# Side-chain changes at the interface of a minibinder and an acyl-CoA thioesterase

Target, an acyl-CoA thioesterase from a Gammaproteobacteria bacterium: MGDNDQRLLRSDVGEPTVRMMAMPKDANWLGDIFGGWLMSHADIAGAVLAYRRARGKVVTVGVKEFDFSSPVYIGDVVTFFTRITRTGRTSLTVHVRVFAERPGALPGDYIEVASGSFVYVHVDDFGKSVQLPEL

Starting binder, 91 residues: MSSSDEENQNHPDLLHMSPETRELIREKLKEISERFGGQPVRLLKAFYVENNGKNGVFLRVRLDDGTVAAYMVDLKTKELTEQSRSKPASQ

Modelled complex:
């Protein structure tokens, strides 16, 4: 197992929550041809971790500093790593780091392509904020 | 207001937004519907985005034909920009 594999398996990058192949897109508000795709799946990945911590329903309040550090190309295998970085009374901040494997790359050769911090709030069935359970 | 408009405005993601932002989203969902030939639009996700000094709202929606699309609404210019579009695979 190479050093890159061990680094990505360590907790310092978070948990590998979502892994998928990149598809074409045409939008550019976020500064990348896959910006909307990355945003959507980063949110899903963060929500999985937030849902587990809350042991219940969460809603996405917002995202801060979602940075696109390298391009994503068609055929890349993209992995979303998540880690809780802040826990408030009703809220969780989940840092999402996104890595790509280029076609033909050696196993474990990942490139960080995006990152950002998503804020989730634990809610009841009516959408009202609810205190997070104790660990 | 249509039945889909009412359902969208009750979406939990919108309950944490300002009244001004909620109204803007209602207008933009109507605009998206028009871009898809008047199809009803179901809101899946909505949240604020702060990116490189810009502030916007990310919207993920579903159309009746099964299309799922993502949009960004710029809060300053009110521009609605499509970010992605996909359809479920055929059975």
């Amino acid at each position: 197992m190479g050093d890159n594999d061990q680094r990505l398996l360590r907790s310092d990058v978070g948990e590998p929550t979502v892994r998928m192949m990149a598809m074409p897109k045409d939008a550019n508000w976020l500064g990348d041809i896959f910006g909307g795709w990355l945003m959507s799946h980063a949110d899903i990945a963060g929500a999985v971790l937030a849902y587990r911590r809350a042991r219940g329903k969460v809603v996405t309040v917002g995202v801060k500093e979602f940075d696109f550090s390298s391009p994503v190309y068609i055929g890349d295998v993209v992995t979303f790593f998540t880690r809780i970085t802040r826990t408030g009374r009703t809220s969780l901040t989940v840092h999402v780091r996104v890595f790509a494997e280029r076609p033909g790359a050696l196993p474990g050769d990942y490139i960080e392509v995006a990152s950002g911090s998503f804020v989730y709030v634990h809610v009841d069935d009516f959408g009202k904020s609810v205190q997070l359970p104790e660990l | 207001m249509s039945s889909s408009d009412e359902e969208n405005q009750n979406h939990p993601d919108l309950l944490h937004m300002s009244p001004e932002t909620r109204e803007l989203i209602r207008e933009k969902l109507k605009e998206i519907s028009e871009r898809f030939g008047g199809q009803p639009v179901r809101l899946l996700k909505a949240f604020y985005v702060e990116n490189n000094g810009k502030n916007g709202v990310f919207l993920r929606v579903r159309l009746d034909d099964g299309t799922v699309a993502a949009y960004m609404v710029d809060l300053k210019t009110k521009e609605l920009t499509e970010q992605s579009r996909s359809k479920p695979a055929s059975q």

The site combines an exposed strand edge of the target, running from Val59 toward Phe66, with a helix bearing Gly36, Met39, Ser40 and Asp43. The binder's first strand pairs with this edge through the backbones of Tyr48 and Glu50, while its Lys45 forms a salt bridge with target Asp43. Other binder strands reach target Trp29 and Leu30.

All structures and effects on binding described here come from a computational model, with none measured. Each design changes the binder in the current lead, initially the starting sequence, and is compared with that lead.

## The face of the binder's sheet

Design 1 combines D13H, F47H and M72W, and is disfavored by the calculation. In the current lead, Phe47 on the first strand lies against target Met39, Asp43, Thr60, Gly62, Val63 and Phe118. Met72 on the third strand meets target Trp29 and Leu30, and helical Asp13 grazes target Val59 and Thr60. The variant has no reliable pose. A polar imidazole may suit the largely nonpolar surroundings of position 47 poorly, but the changes cannot be separated.

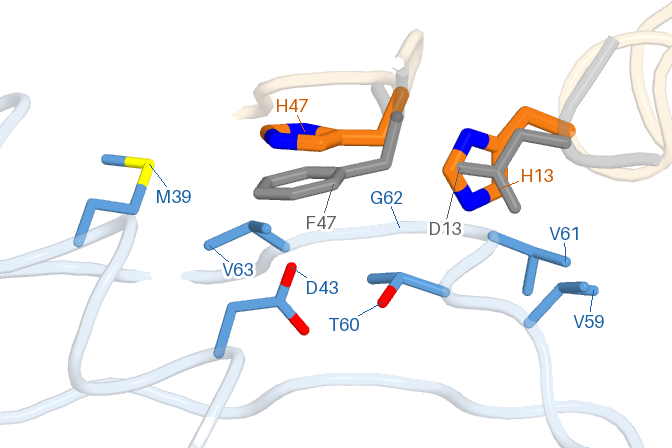
F47H and D13H near target Met39, Asp43 and Val59 to Val63, with old side chains in gray, new ones in orange and target residues in blue. Only one of the repeated predictions is pictured each time, with dashes for its possible hydrogen bonds; the text goes by what most predictions agree on, which may be fewer bonds.

Design 2, M72L, is neither favored nor disfavored. Leucine gives up the methionine's packing on target Trp29 and Leu30. Elsewhere, binder Asn51 gains a hydrogen bond to the backbone of target Phe66, and Phe58 replaces Gln83 against target Gly36. The methionine contacts appear dispensable or easily offset, and the starting design remains the lead.

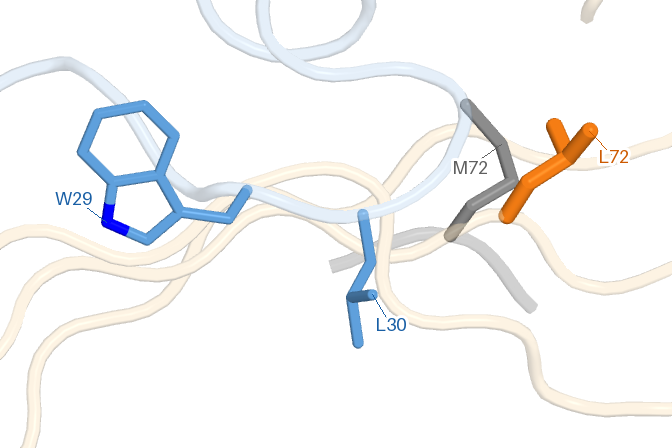
M72L beside target Trp29 and Leu30.

The calculation disfavors design 3, which carries D13I, F47Y and Q83Y. Gln83, on the fourth strand, rests on target Gly36 in the lead, but the variant cannot be placed with confidence. Tyrosine at 47 may bury a hydroxyl without a partner, although either accompanying change could be responsible.

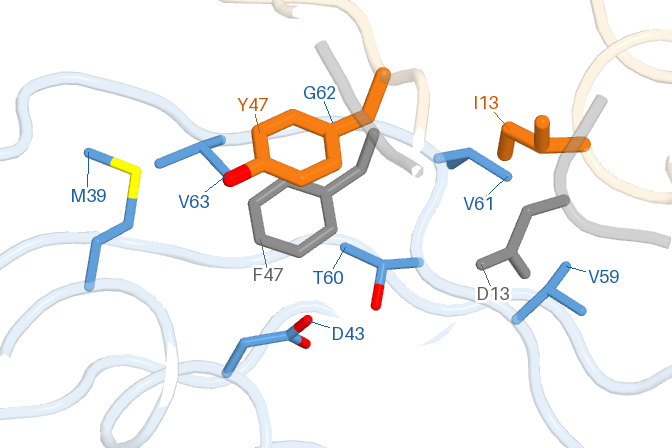
F47Y and D13I near target Met39, Asp43 and Val59 to Val63.

F47A alone, in design 4, is strongly disfavored. The ring that spans the target's helix and strand is cut to a methyl group, and no dependable pose remains. This single change suggests that Phe47 anchors the interface by filling the space between those elements.

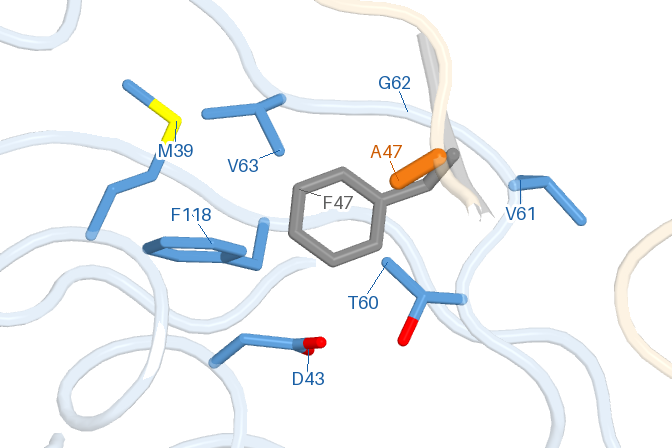
F47A among target Met39, Asp43, Thr60 to Val63 and Phe118.

Design 5 pairs F58L with M72P and is also strongly disfavored by the calculation. Phe58, on the second strand, covers target Met39 and Ser40 in the lead, whereas the variant's position is uncertain. Leucine offers less surface, and proline removes a backbone hydrogen-bond donor from a strand, so both packing and fold may suffer.

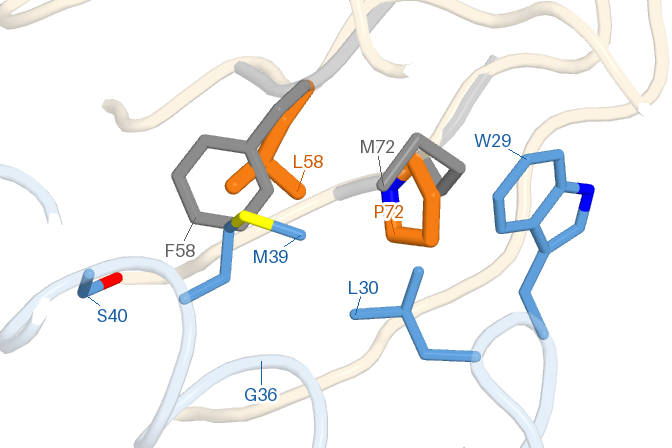
F58L and M72P, overlaid on the lead's pose, near target Trp29, Leu30, Gly36, Met39 and Ser40.

With A46H, R60L and D74I, design 6 is heavily disfavored. In the lead, Ala46 lightly brushes target Thr60, Arg60 on the second strand skims target Ser40 and Ile44, and Asp74 on the third hydrogen-bonds to target Trp29. No clear binding mode emerges. Isoleucine cannot make that hydrogen bond and histidine may crowd the paired strand, but neither effect is isolated.

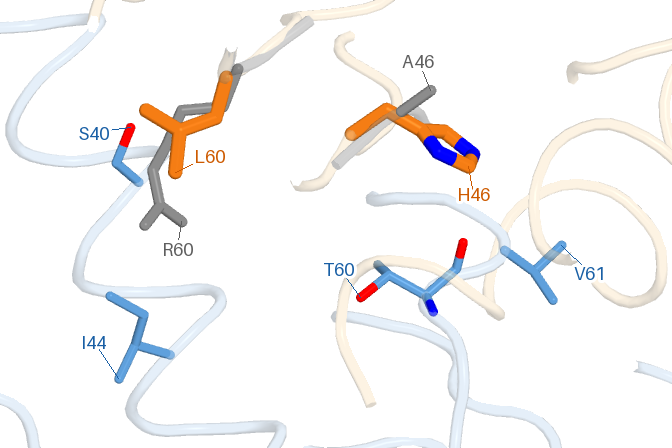
R60L and A46H, overlaid on the lead's pose, near target Ser40, Ile44, Thr60 and Val61.

## The strand pairing and the flank near target Trp29

Design 7, Q83D, is favored by the calculation and becomes the current lead. Aspartate packs on target Gly36 as glutamine did, and binder Asn51 gains a hydrogen bond to the backbone of target Phe66. A short carboxylate may suit the exposed backbone at the start of the target helix. This is tentative, since the Asn51 bond also appears in design 2 without benefit.

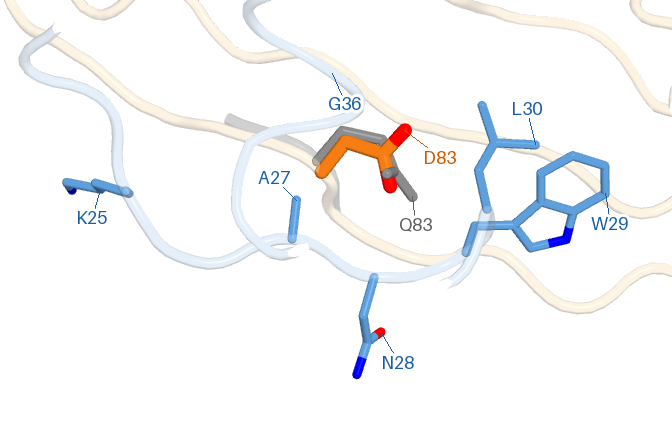
Q83D near target Lys25, Ala27 to Leu30 and Gly36.

In design 8, E50D and D74E together are disfavored. Asp50 preserves the backbone pairing with target Val63 and Glu65. Asp74 by now only grazes target Trp29, and Glu74 makes no persistent contact. The bond from binder Asn51 to target Phe66 disappears. Both charges are conserved, so side-chain length or aspartate's lower strand propensity may matter.

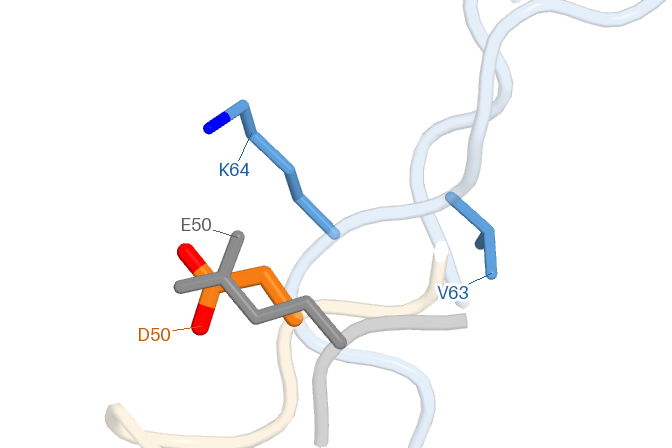
E50D beside target Val63 and Lys64.

The calculation likewise disfavors K54F, design 9. Lys54 on the second strand lies against target Trp29, but phenylalanine finds no lasting contact. The central interface also loosens, losing the salt bridge from Lys45 to target Asp43, the packing of Phe47 on target Gly62 and the pairing of Tyr48 with target Val61. A flexible chain seems to fit beside this tryptophan better than a rigid ring.

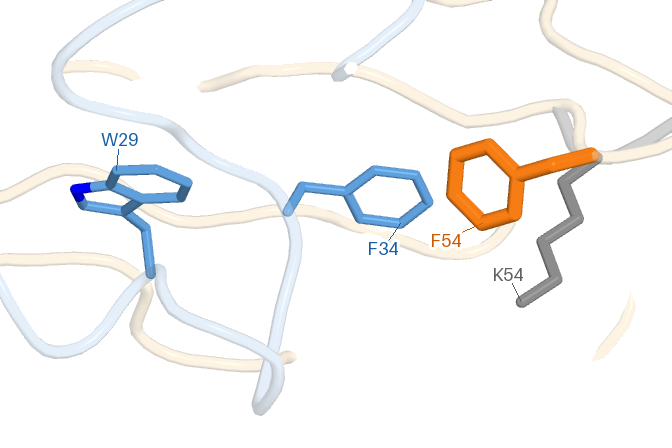
K54F near target Trp29 and Phe34.

Design 10, containing F58H and R60G, is strongly disfavored. The lead's Phe58 covers target Gly36, Met39 and Ser40, with Arg60 just reaching Ser40, while the variant yields no trustworthy pose. Histidine brings polarity against a methionine, and glycine tends to destabilize strands. Either could contribute.

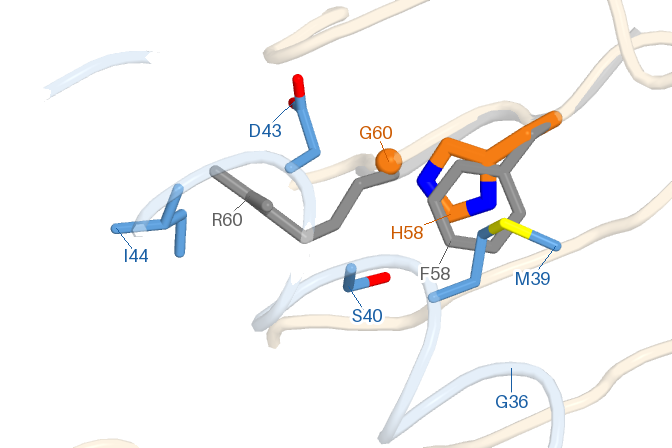
F58H and R60G facing target Gly36, Met39, Ser40, Asp43 and Ile44.

V49K, the only change in design 11, is strongly disfavored by the calculation. Val49 sits between the backbone-paired residues of the first strand and packs on target Val63. With lysine, the model cannot settle on a pose. The likely cause is a long, charged chain in a sheltered position suited to a compact hydrophobic one.

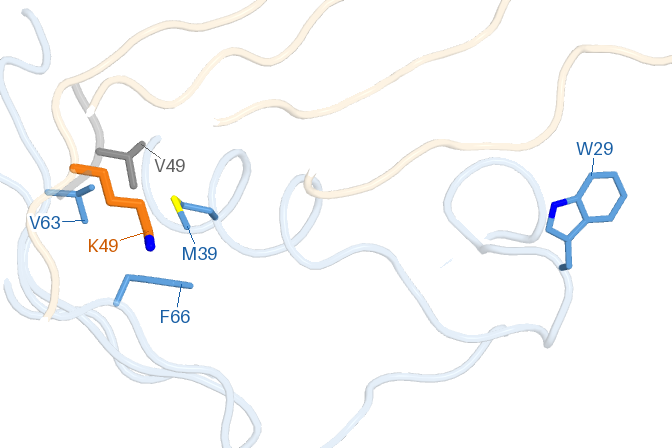
V49K near target Trp29, Met39, Val63 and Phe66.

The calculation favors design 12, D74N, which becomes the current lead. Aspartate's marginal contact with target Trp29 gives way to no steady contact at all. Binder Asn51, however, now packs on target Glu65 and hydrogen-bonds to its backbone, and Ser84 meets target Gly36. The benefit appears indirect, perhaps because removing a charge lets the sheet settle differently.

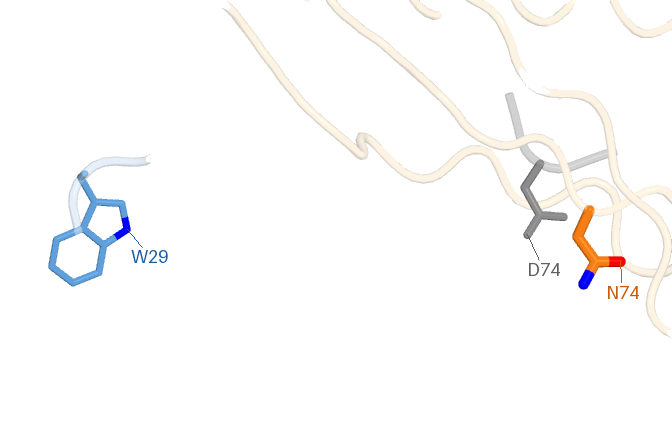
D74N beside target Trp29.

Design 13 introduces N51D and R85Y and is heavily disfavored. In the lead, Asn51 hydrogen-bonds to the backbone at target Glu65 and Phe66, and Arg85 on the fourth strand skims target Lys25 and Phe34. The variant has no well-defined pose. Aspartate lacks the amide donor and brings negative charge near target Glu65 and Asp67, a plausible cause that cannot be separated from R85Y.

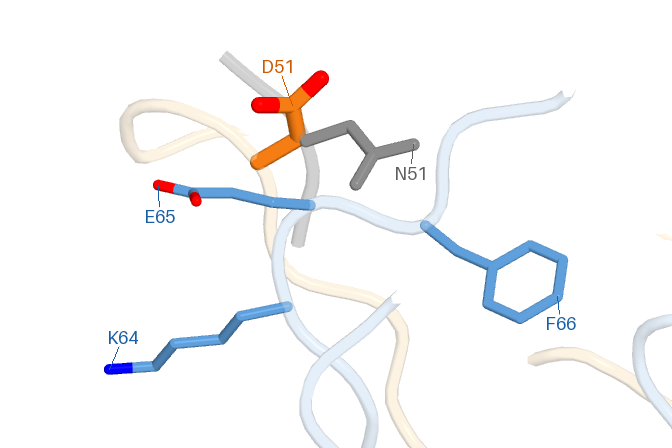
N51D, overlaid on the lead's pose, beside target Lys64, Glu65 and Phe66.

Together, F47L and F58L make design 14 strongly disfavored. Both rings contact target Met39 in the lead, with Phe47 extending to the target strand and Phe58 to target Gly36. With two leucines there is no confident placement, suggesting that hydrophobicity alone cannot replace their combined size and flat shape.

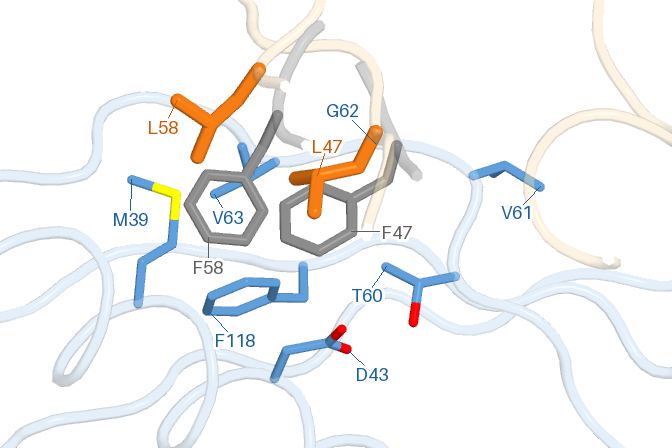
F47L and F58L near target Met39, Asp43, Thr60 to Val63 and Phe118.

## The binder's helix, loops and central packing

Design 15 brings together H16F, R60K and M72W, and is favored by the calculation. His16, in the second helix, hydrogen-bonds to the backbone of target Gly127, whereas Phe16 packs on target Val59, Val61, Val121 and Val123. Trp72 reaches target Met39 and Phe68, where methionine no longer had a stable contact. Lys60 touches target Ser40 more lightly than arginine did.

Binder Asp83 also gains a hydrogen bond to the backbone of target Gly36, while Glu50 loses its packing on target Lys64 and Asn51 its contacts with target Glu65. Added nonpolar burial probably outweighs these losses, though no single change can be credited, and M72W also occurs in the disfavored design 1. All three changes enter the current lead.

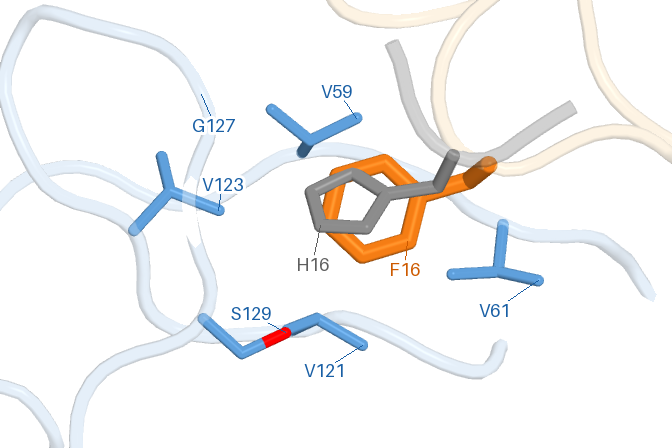
H16F near target Val59, Val61, Val121, Val123, Gly127 and Ser129.

S84H, in design 16, is disfavored. Ser84 on the fourth strand packs on target Phe34. Histidine keeps that contact and adds target Gly36, on which binder Asp83 now also packs. The contacts do not explain the outcome, and more of them is evidently not always better.

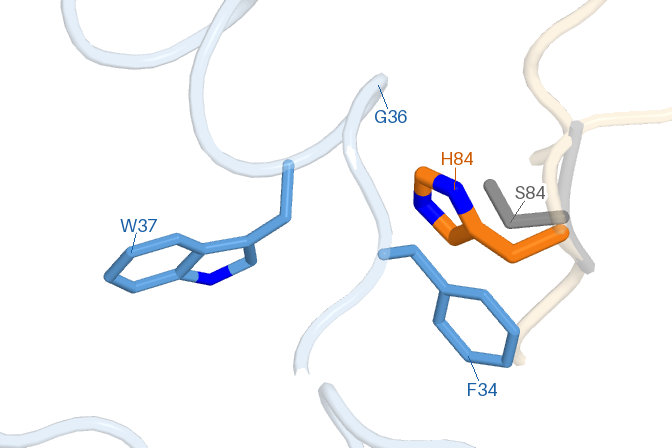
S84H near target Phe34, Gly36 and Trp37.

The calculation favors D13A with N52K, making design 17 the current lead. Position 13 barely reaches target Val59 either way. In the loop after the first strand, Asn52 only brushes target Asp67, but Lys52 forms a salt bridge with it. This charge pairing is the more apparent explanation, although removing Asp13 may also help.

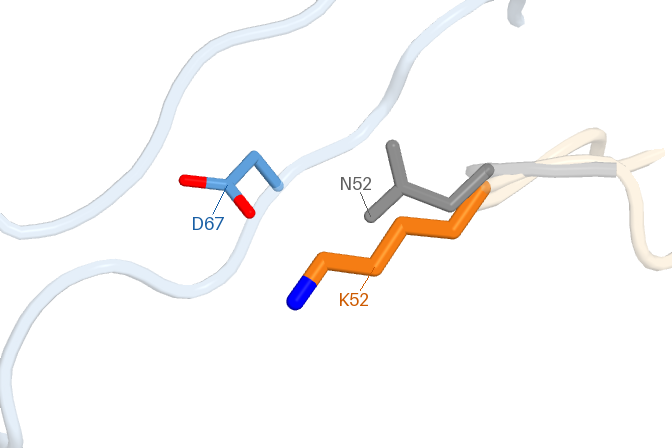
N52K beside target Asp67.

Design 18 applies F47L alone and is disfavored by the calculation. Leucine retains target Met39, Asp43, Thr60 and Val63 but loses Gly62 and Phe118. Hydrogen bonds from Lys45 to target Thr60, Tyr48 to target Val61 and Glu50 to target Glu65 are also lost. New contacts from Lys45 to target Ser40 and Lys52 to target Glu65 do not compensate. The full ring seems to support the neighboring strand pairing.

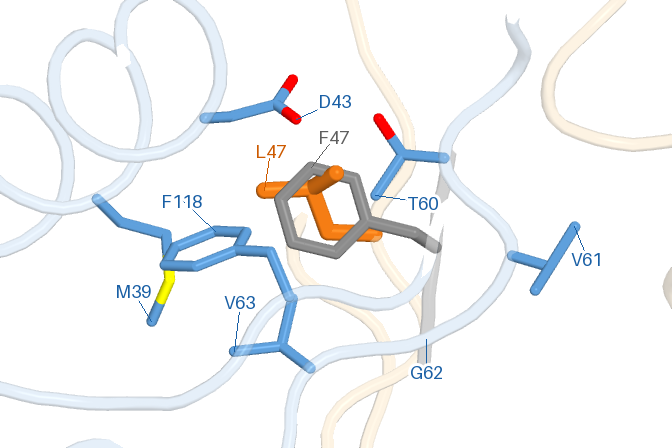
F47L among target Met39, Asp43, Thr60 to Val63 and Phe118.

L75A, design 19, is strongly disfavored. Neither side chain at this loop position makes sustained contact with the target. Nevertheless, Lys45 loses its bond to target Thr60, Phe47 leaves target Gly62 and Tyr48 unpairs from target Val61, while Phe16 and Glu50 gain packing on target Ser129 and Lys64, respectively. Leu75 may support the binder's own fold and thereby position the first strand.

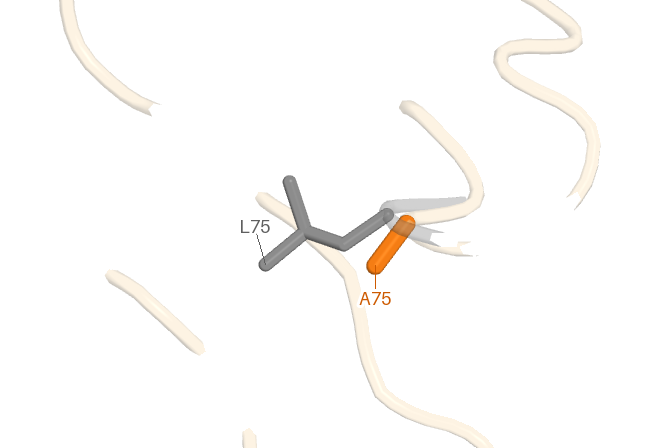
L75A, with no target residue close enough to be drawn.

## The resulting interface

The best overall is design 17, which carries D13A, H16F, N52K, R60K, M72W, D74N and Q83D. The calculation strongly favors it over the start and predicts its interface with confidence.

Final binder: MSSSDEENQNHPALLFMSPETRELIREKLKEISERFGGQPVRLLKAFYVENKGKNGVFLKVRLDDGTVAAYWVNLKTKELTEDSRSKPASQ

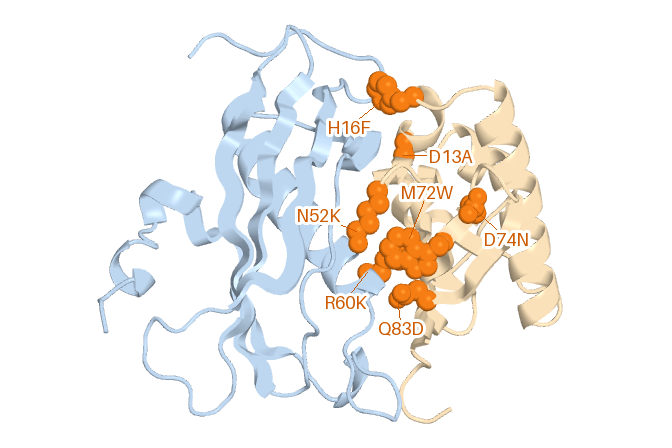
The final complex, with the target in pale blue, the binder in pale orange and side chains that differ from the start as orange spheres.

The predictions favor a binder that pairs residues 48 to 50 with the target's edge from Val61 to Phe66. Single changes support phenylalanine at 47, between the target's helix and strand, and a compact hydrophobic residue at 49, against target Val63. They also support Lys54, Asn74, Asp83, Ser84 and Leu75, although Asn74 and Leu75 seem to act indirectly.

Evidence from combined changes favors aromatic residues at 58 and 72 over target Met39, and at 16 on the target's valine patch. At the rim it points to a neutral amide at 51 beside the target backbone and lysine at 52 opposite target Asp67. Lys45, never varied, complements target Asp43.

The predictions argue against shrinking Phe47, placing a charge at 49, adding rings at 54 or 84 and trimming Leu75. Less directly, they discourage polar rings at 47 or 58, negative charge at 51, and proline or glycine within the binder's strands.